# A nanobody at the surface of endoribonuclease YbeY

The covered surface of YbeY, an endoribonuclease from Desulfobacterales, comprises one side of a helix, several strands and a long loop rich in acidic residues. The binder is a 112-residue nanobody. No binding has been measured; all structures and outcomes are computed predictions.

Target sequence: MDQIQTTARELLNALDKAEAELSLVVTDDEHIAEINRQYLKRSGPTNVIAFPMGDPEFPEVQPELLGDVIISLQTAEKEAVDAGYPVAERFTELLIHGILHLLGYDHETNDADARQMAEKSRVLTDHLKKTNLPENPGQMIAPV

Starting nanobody: EVQLVESGGGLVQAGGSLRLSCVASGINVRYAALAWYRQPPGNERDWVATIIYVSTYYADSVKGRFTVSRDNAKNTLYLQMNSLEPEDTATYYCWDKGDRIWGQGTLVTVSS

Predicted complex (target, then binder):
């Protein structure tokens, strides 16, 4: 648990967002699927959802409050097993993805944005490896 | 089909408390991203508080005085307002961020 929070703080520091706040929520496929339906109007579970606090129509919200990153550990485990690599590494990839979405990066609109996000993801991954942060972030399941 | 209905507003003395309700239909408040906004007379709508799944967020002007919560069984979002000040006088709106739907609002008047 402390390792996940440390990783998130290190990522925010590397992004020059030392004063930013976010919430990390680890859940399962059933809960994230309902969140996905209610918020994004999409069917089924997904691996990560980013909930930015900011809204283009109501930009007055406090900018240091980034929002939530919600990860399905169940999907992360399945993806890691299917791809043949550690769950902790997959979880870290999803955490980076969620944080970048909170900061306004996008990979679904056009190829240039997708390349920018992918490059930033690689830089952050390299940063974490160079700082020797633990790869086993611990399990945080919050059944609600 | 999504509907939000606010209630619980009224006239209250400064220092008093009120609890506002927002009853939802067409969504499940447990999983919805919901917020409270308020519109003081003659002014724009201001953000008050947001609840996203298990996380809550508050505007600085209401931190420590207001609490957002929900009752999943009643499909209802609440705003508990304590230590009310005349500056809290406004029409309070429930907002569904995902569907971009407002409720009709409930008026809170805080008298000196």
């Amino acid at each position: 648990m402390d390792q996940i929070q440390t990783t998130a703080r290190e990522l925010l520091n590397a992004l020059d967002k030392a004063e930013a706040e976010l919430s990390l929520v680890v859940t399962d496929d059933e809960h994230i699927a309902e969140i996905n339906r209610q918020y994004l109007k999409r069917s089924g579970p997904t691996n990560v959802i980013a909930f930015p606090m900011g809204d283009p129509e109501f930009p007055e919200v406090q900018p240091e409050l980034l929002g939530d990153v919600i990860i399905s550990l169940q999907t992360a485990e399945k993806e890691a097993v299917d791809a043949g690599y550690p769950v902790a590494e997959r979880f870290t990839e999803l955490l980076i993805h969620g944080i970048l979405h909170l900061l306004g990066y996008d990979h679904e609109t056009n190829d240039a944005d997708a390349r920018q996000m992918a490059e930033k993801s690689r830089v952050l991954t390299d940063h974490l490896k160079k700082t020797n942060l633990p790869e086993n972030p611990g399990q945080m399941i919050a059944p609600v | 089909e999504v509907q939000l209905v606010e209630s619980g507003g009224g006239l209250v003395q400064a220092g008093g408390s009120l609890r506002l309700s927002c009853v939802a239909s067409g969504i499940n408040v447990r999983y919805a991203a919901l917020a409270w906004y308020r519109q003081p007379p003659g002014n724009e709508r201001d953000w008050v508080a947001t609840i996203i799944y298990v996380s809550t967020y508050y505007a600085d002007s209401v931190k420590g005085r207001f609490t957002v919560s929900r009752d999943n069984a009643k499909n209802t979002l609440y705003l508990q307002m304590n230590s009310l000040e005349p500056e809290d006088t406004a029409t309070y709106y429930c907002w569904d961020k995902g569907d971009r739907i407002w409720g009709q609002g409930t008026l809170v008047t805080v008298s000196s």

Residues are numbered sequentially along each chain, without an antibody numbering scheme. Each round is built on and compared with the reference, the best design up to that point. All swaps are in the binder.

## CDR2 and CDR1 along the strands and helix

With T56R in CDR2, predicted binding holds steady. Neither threonine nor arginine keeps a lasting contact with the target, which probably explains the indifference. The reference stands.

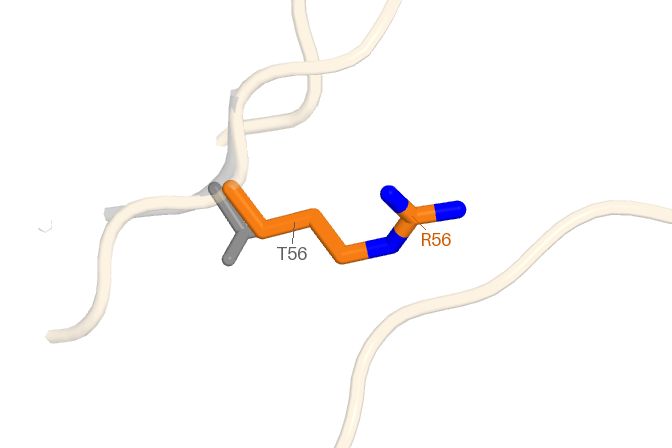
T56R, with the old side chain in gray and the new in orange; target residues, blue in the close-ups, are too distant to be drawn here. Each close-up shows one of several predicted models, with close polar atoms joined by dashes; the text counts only contacts that most of the models share.

Checked in silico, I52M looks like a downgrade. Methionine retains isoleucine's contacts with target F51 and D68 and adds M53, while binder Y53 loses target H31. A flexible, unbranched chain may fit this strand surface less well, despite the added contact. The swap is dropped.

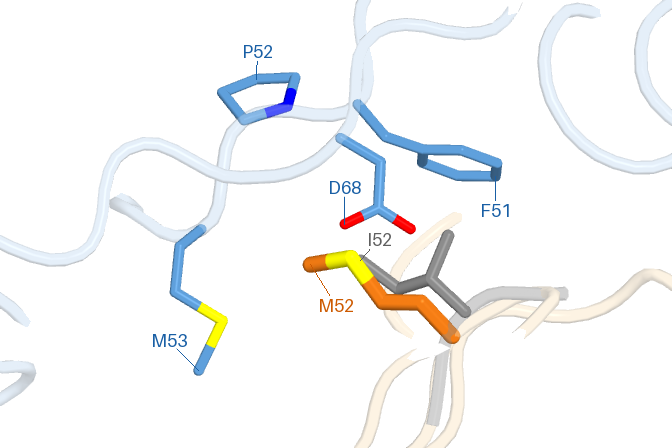
I52M beside target F51, P52, M53 and D68.

The predicted outcome of Y31K+T50Y is a loss in target engagement. In CDR1, lysine trades tyrosine's broad contact with target H31, E34, I35 and Q38 for a salt bridge to E34 and a backbone hydrogen bond to Y39. In CDR2, the new tyrosine reaches beyond target M53 to L65 and D68. The pose shifts, and neither swap can be blamed individually. Both are dropped.

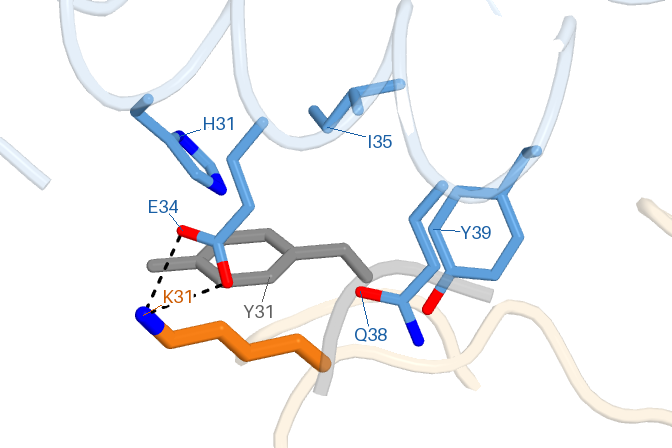
Y31K beside target H31, E34, I35, Q38 and Y39.

Of the reference and the I52L+D99N variant, the better predicted binder is the variant. Leucine adds target G67 to the contacts with F51 and D68, and the backbones of binder Y53 and V54 gain hydrogen bonds to D68. In CDR3, N99 gives up the salt bridge to target K41, and CDR1 also loses some contacts. Closer seating of CDR2 is a plausible cause, although the swaps are not separated. Both enter the reference.

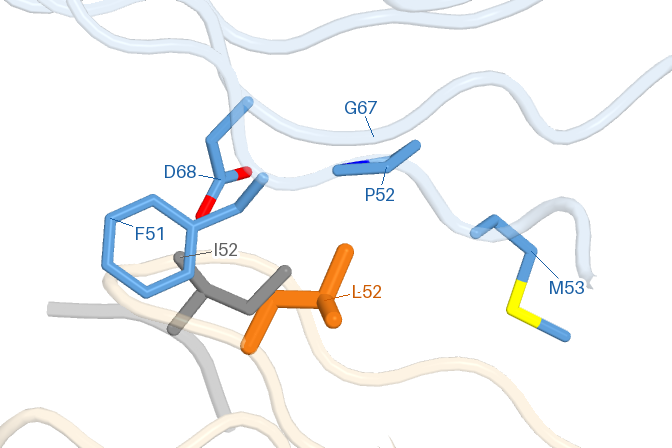
I52L beside target F51, P52, M53, G67 and D68.

Within CDR2, Y57A increases predicted affinity. Tyrosine lies against target M53, L65 and G67 and hydrogen-bonds to the G67 backbone; alanine touches M53 and P63. Binder W47 exchanges target M53 for P63, and binder S55 gains L65. Removing the ring may let the target loop settle against the nanobody. A57 is carried forward.

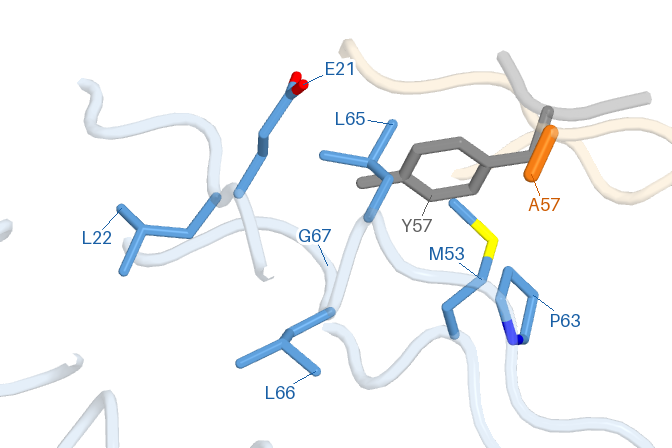
Y57A near target M53, P63, L65 and G67.

## The helix face, the adjoining strands and the acidic loop

Judged against the reference, Y31W+R100Y confers greatly diminished predicted binding. Tryptophan meets the same helix residues as tyrosine, target E34, I35 and Q38. In CDR3, arginine's salt bridges to target D55 and E57 give way to a tyrosine that only grazes E57. Lost charge pairing is a likely contributor, but this round cannot apportion the effect. Neither swap is kept.

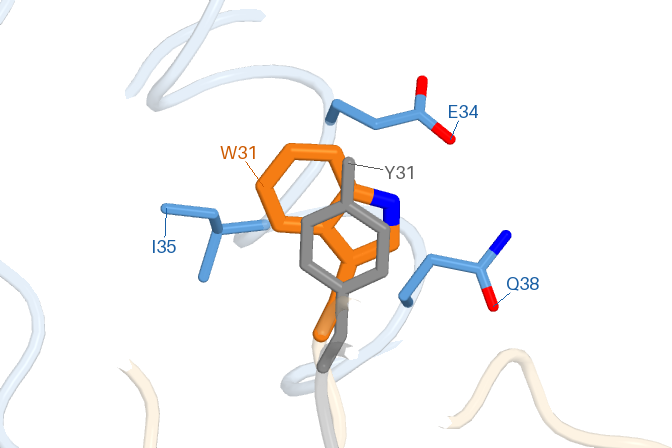
Y31W beside target E34, I35 and Q38.

With Y31W+Y53Q, predicted binding weakens. W31 exchanges target Q38 for H31. Glutamine keeps target I35, I70 and the backbone bond to D68, and gains a hydrogen bond to H31, but loses F51. A polar chain may cover this hydrophobic patch less well than a ring, though W31 could also be responsible. The reference is unchanged.

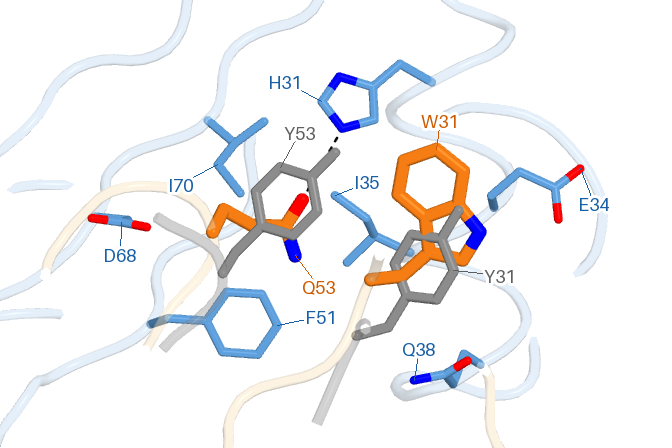
Y53Q and Y31W near target H31, E34, I35, Q38, F51 and I70.

Checked in silico, Y53F+T56R looks like a major downgrade. Phenylalanine keeps tyrosine's contacts and adds target Y39, while position 56 merely brushes the target with either side chain. Binder Y31, W47 and V54 each lose a contact as others appear. The neutral result for T56R on the starting design casts suspicion on the missing hydroxyl, but the contacts do not explain so large a loss. The pair is discarded.

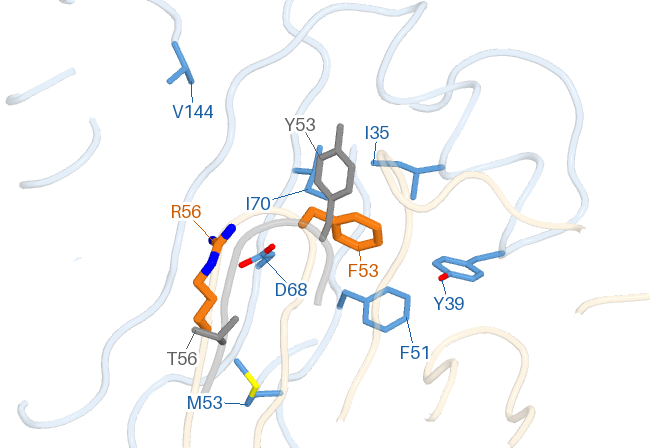
Y53F and T56R near target I35, Y39, F51, M53, D68 and I70.

For Y31W alone, the computed outcome is a loss in engagement. Both rings rest on target E34, I35 and Q38, so the contacts offer no explanation. The larger indole may simply match the helix face less closely. Y31 stays.

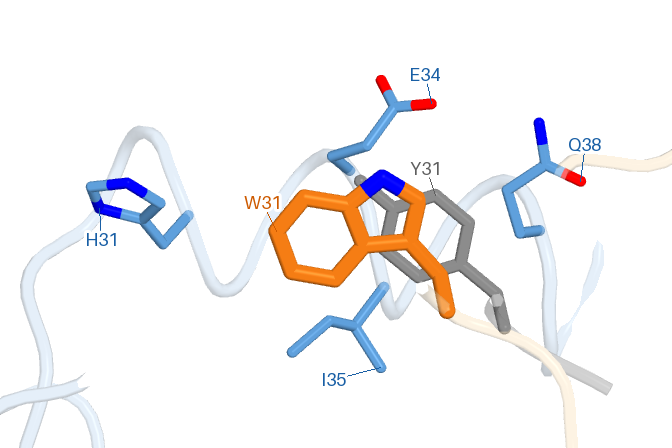
Y31W beside target H31, E34, I35 and Q38.

Of the reference and the Y53H variant, the reference is by far the better predicted binder. Histidine holds target I35, I70 and the backbone bond to D68 but no longer reaches F51. Binder W47 and V54 also lose contacts with target P63 and D68, respectively. The smaller, more polar ring probably fills the space between helix and strands poorly. Y53 stays.

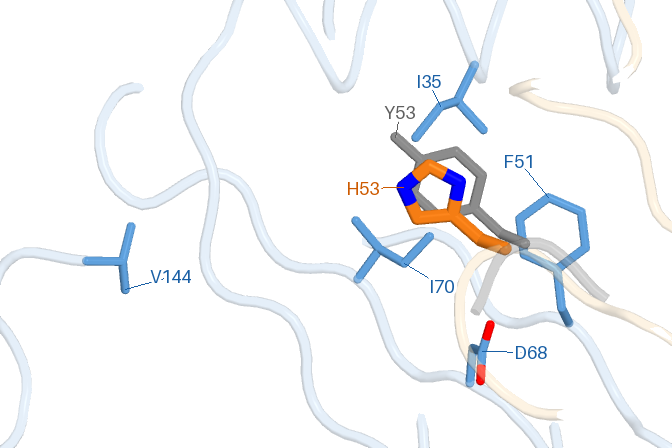
Y53H beside target I35, F51, D68 and I70.

Within CDR1, A33S leaves predicted affinity essentially unaltered. Both small side chains sit at the fringe of target Y39 and F51. Elsewhere, gains and losses appear to cancel: binder K97, for example, loses its salt bridge to target D55 but gains a hydrogen bond to the P52 backbone. The reference keeps alanine.

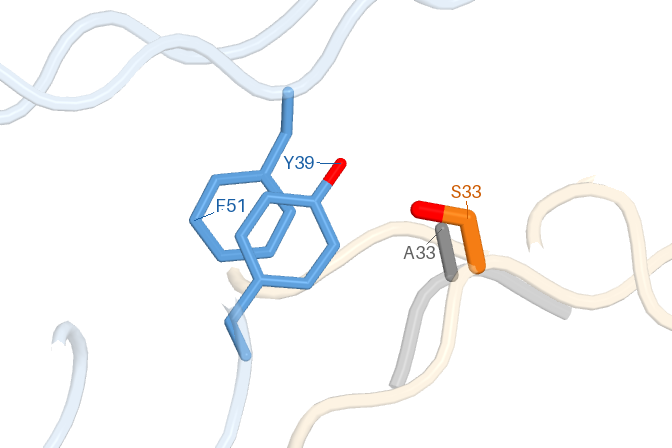
A33S beside target Y39 and F51.

Judged against the reference, R100Y alone confers diminished predicted binding. The salt bridges to target D55 and E57 disappear, and binder W95 loses its hydrogen bond to D55. A neutral ring presumably cannot replace a positive charge at this acidic loop. Y31W and R100Y are thus each unfavorable, consistent with their larger combined loss. R100 stays.

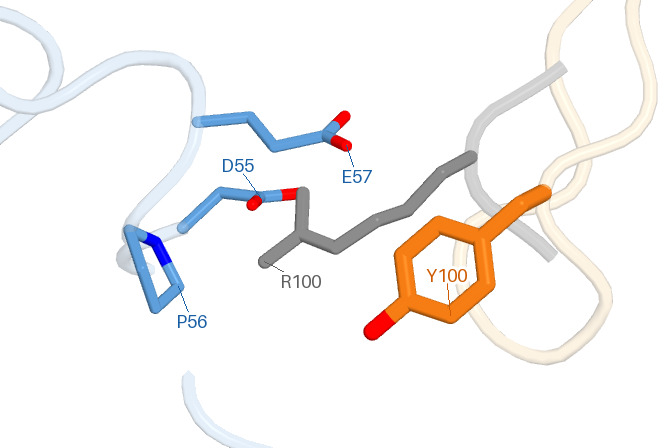
R100Y beside target D55, P56 and E57.

## The CDR2 seat around target F51, M53 and D68

With Y31A+L52W, predicted binding weakens sharply. The complex has no reliable pose, so new contacts cannot be assigned. Alanine removes the ring that covers the target helix, and tryptophan adds bulk where leucine fits among target F51, P52, M53, G67 and D68. Either could unseat the binder, and both are dropped.

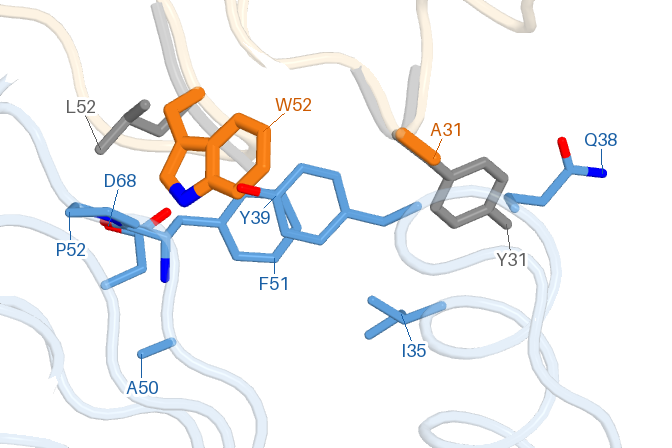
L52W and Y31A laid onto the earlier design's pose, near target I35, Q38, F51, P52 and D68.

Checked in silico, L52A+Y53F looks like a downgrade. Alanine retains target F51 and M53 but loses P52, G67 and D68, while phenylalanine preserves tyrosine's contacts. Binder S55 also loses its hydrogen bond to target S23. An underfilled site at position 52 is one reading, but Y53F appears in an earlier unfavorable pair too. The reference stands.

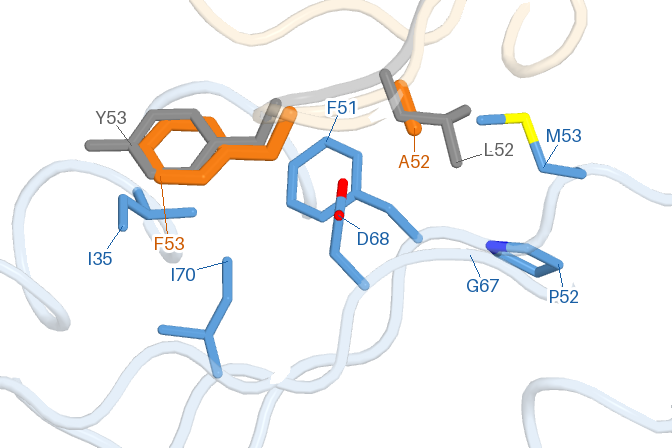
Y53F and L52A near target I35, F51, P52, M53, G67 and D68.

The predicted outcome of L52I+Y53D is a large loss in engagement. The nanobody adopts a different pose, with isoleucine against target V25, D68 and I70. Aspartate leaves the I35, F51 and I70 patch to hydrogen-bond with target T27 and H31. Isoleucine was accommodated in the starting design, so a charge at the hydrophobic patch is the likelier cause, though it is not tested alone. Neither swap is kept.

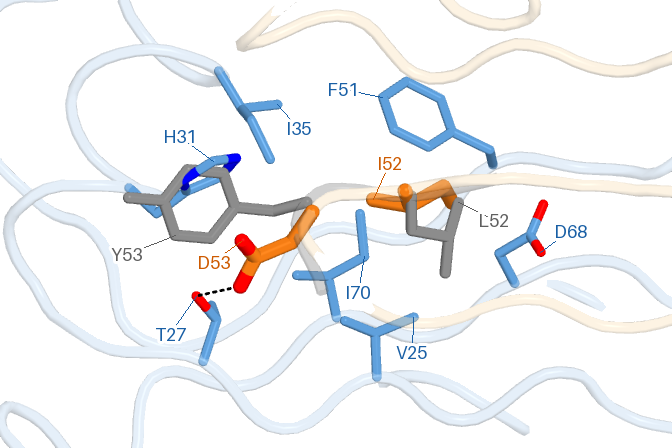
L52I and Y53D, with the old binder laid onto the new pose, near target V25, T27, H31, I35, F51 and I70.

Of the reference and the Y31W+T50D variant, the much better predicted binder is the reference. W31 adds target H31 to its helix contacts. Aspartate keeps threonine's contact with target M53 and hydrogen-bonds to the G54 backbone, but binder A57, W95 and K97 lose interactions with the target loop. The loss exceeds that of Y31W alone, suggesting an added cost for a negative charge beside this acidic loop. Both swaps are dropped.

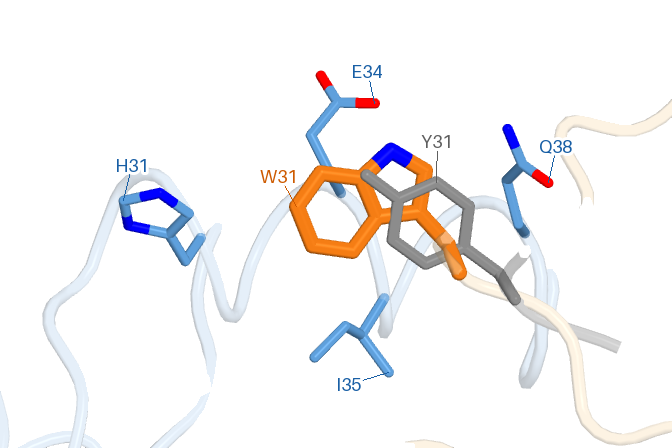
Y31W beside target H31, E34, I35 and Q38.

## The resulting interface

The best design carries I52L+Y57A+D99N. It is predicted to bind far better than the starting nanobody, and its interface is modelled with confidence.

Final nanobody: EVQLVESGGGLVQAGGSLRLSCVASGINVRYAALAWYRQPPGNERDWVATILYVSTAYADSVKGRFTVSRDNAKNTLYLQMNSLEPEDTATYYCWDKGNRIWGQGTLVTVSS

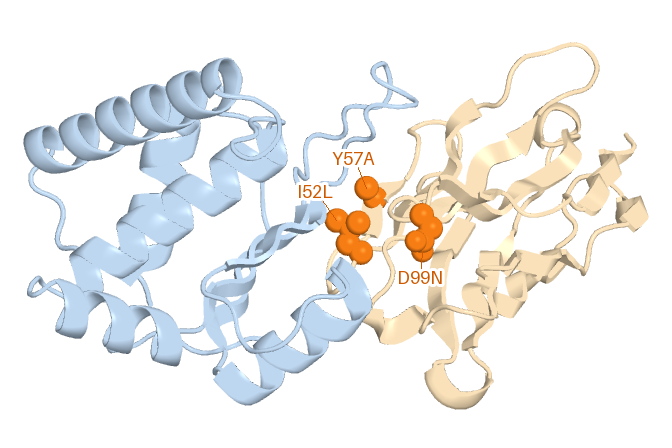
The whole final complex, with the target in pale blue, the binder in pale orange and side chains that differ from the start as orange spheres.

At the target's helix and strands, the predictions favor tyrosine at binder position 31, against E34, I35 and Q38, and tyrosine at 53, against I35, F51 and I70. They favor a medium-sized, branched hydrophobic residue at 52, with leucine in the best design. The backbones of binder Y53, V54 and S55 anchor this segment to target D68.

At the target loop, the predictions favor a small side chain at binder position 57 and a positive charge at 100. Binder K97 and R100 pair with the acidic residues, T50 covers target M53, and the aromatic Y37, W47, W95 and W102 meet target F58, V61 and P63. Binder positions 33 and 56 tolerate the single swaps tried, and the salt bridge from 99 appears dispensable.

The predictions disfavor tryptophan at binder position 31, methionine at 52, histidine at 53 and tyrosine at 100. On evidence from paired swaps only, they also disfavor much larger or smaller residues at 52, other replacements of Y31 or Y53, and bulk or negative charge at 50. Across these positions, an added contact or hydrogen bond is a poor guide to predicted affinity.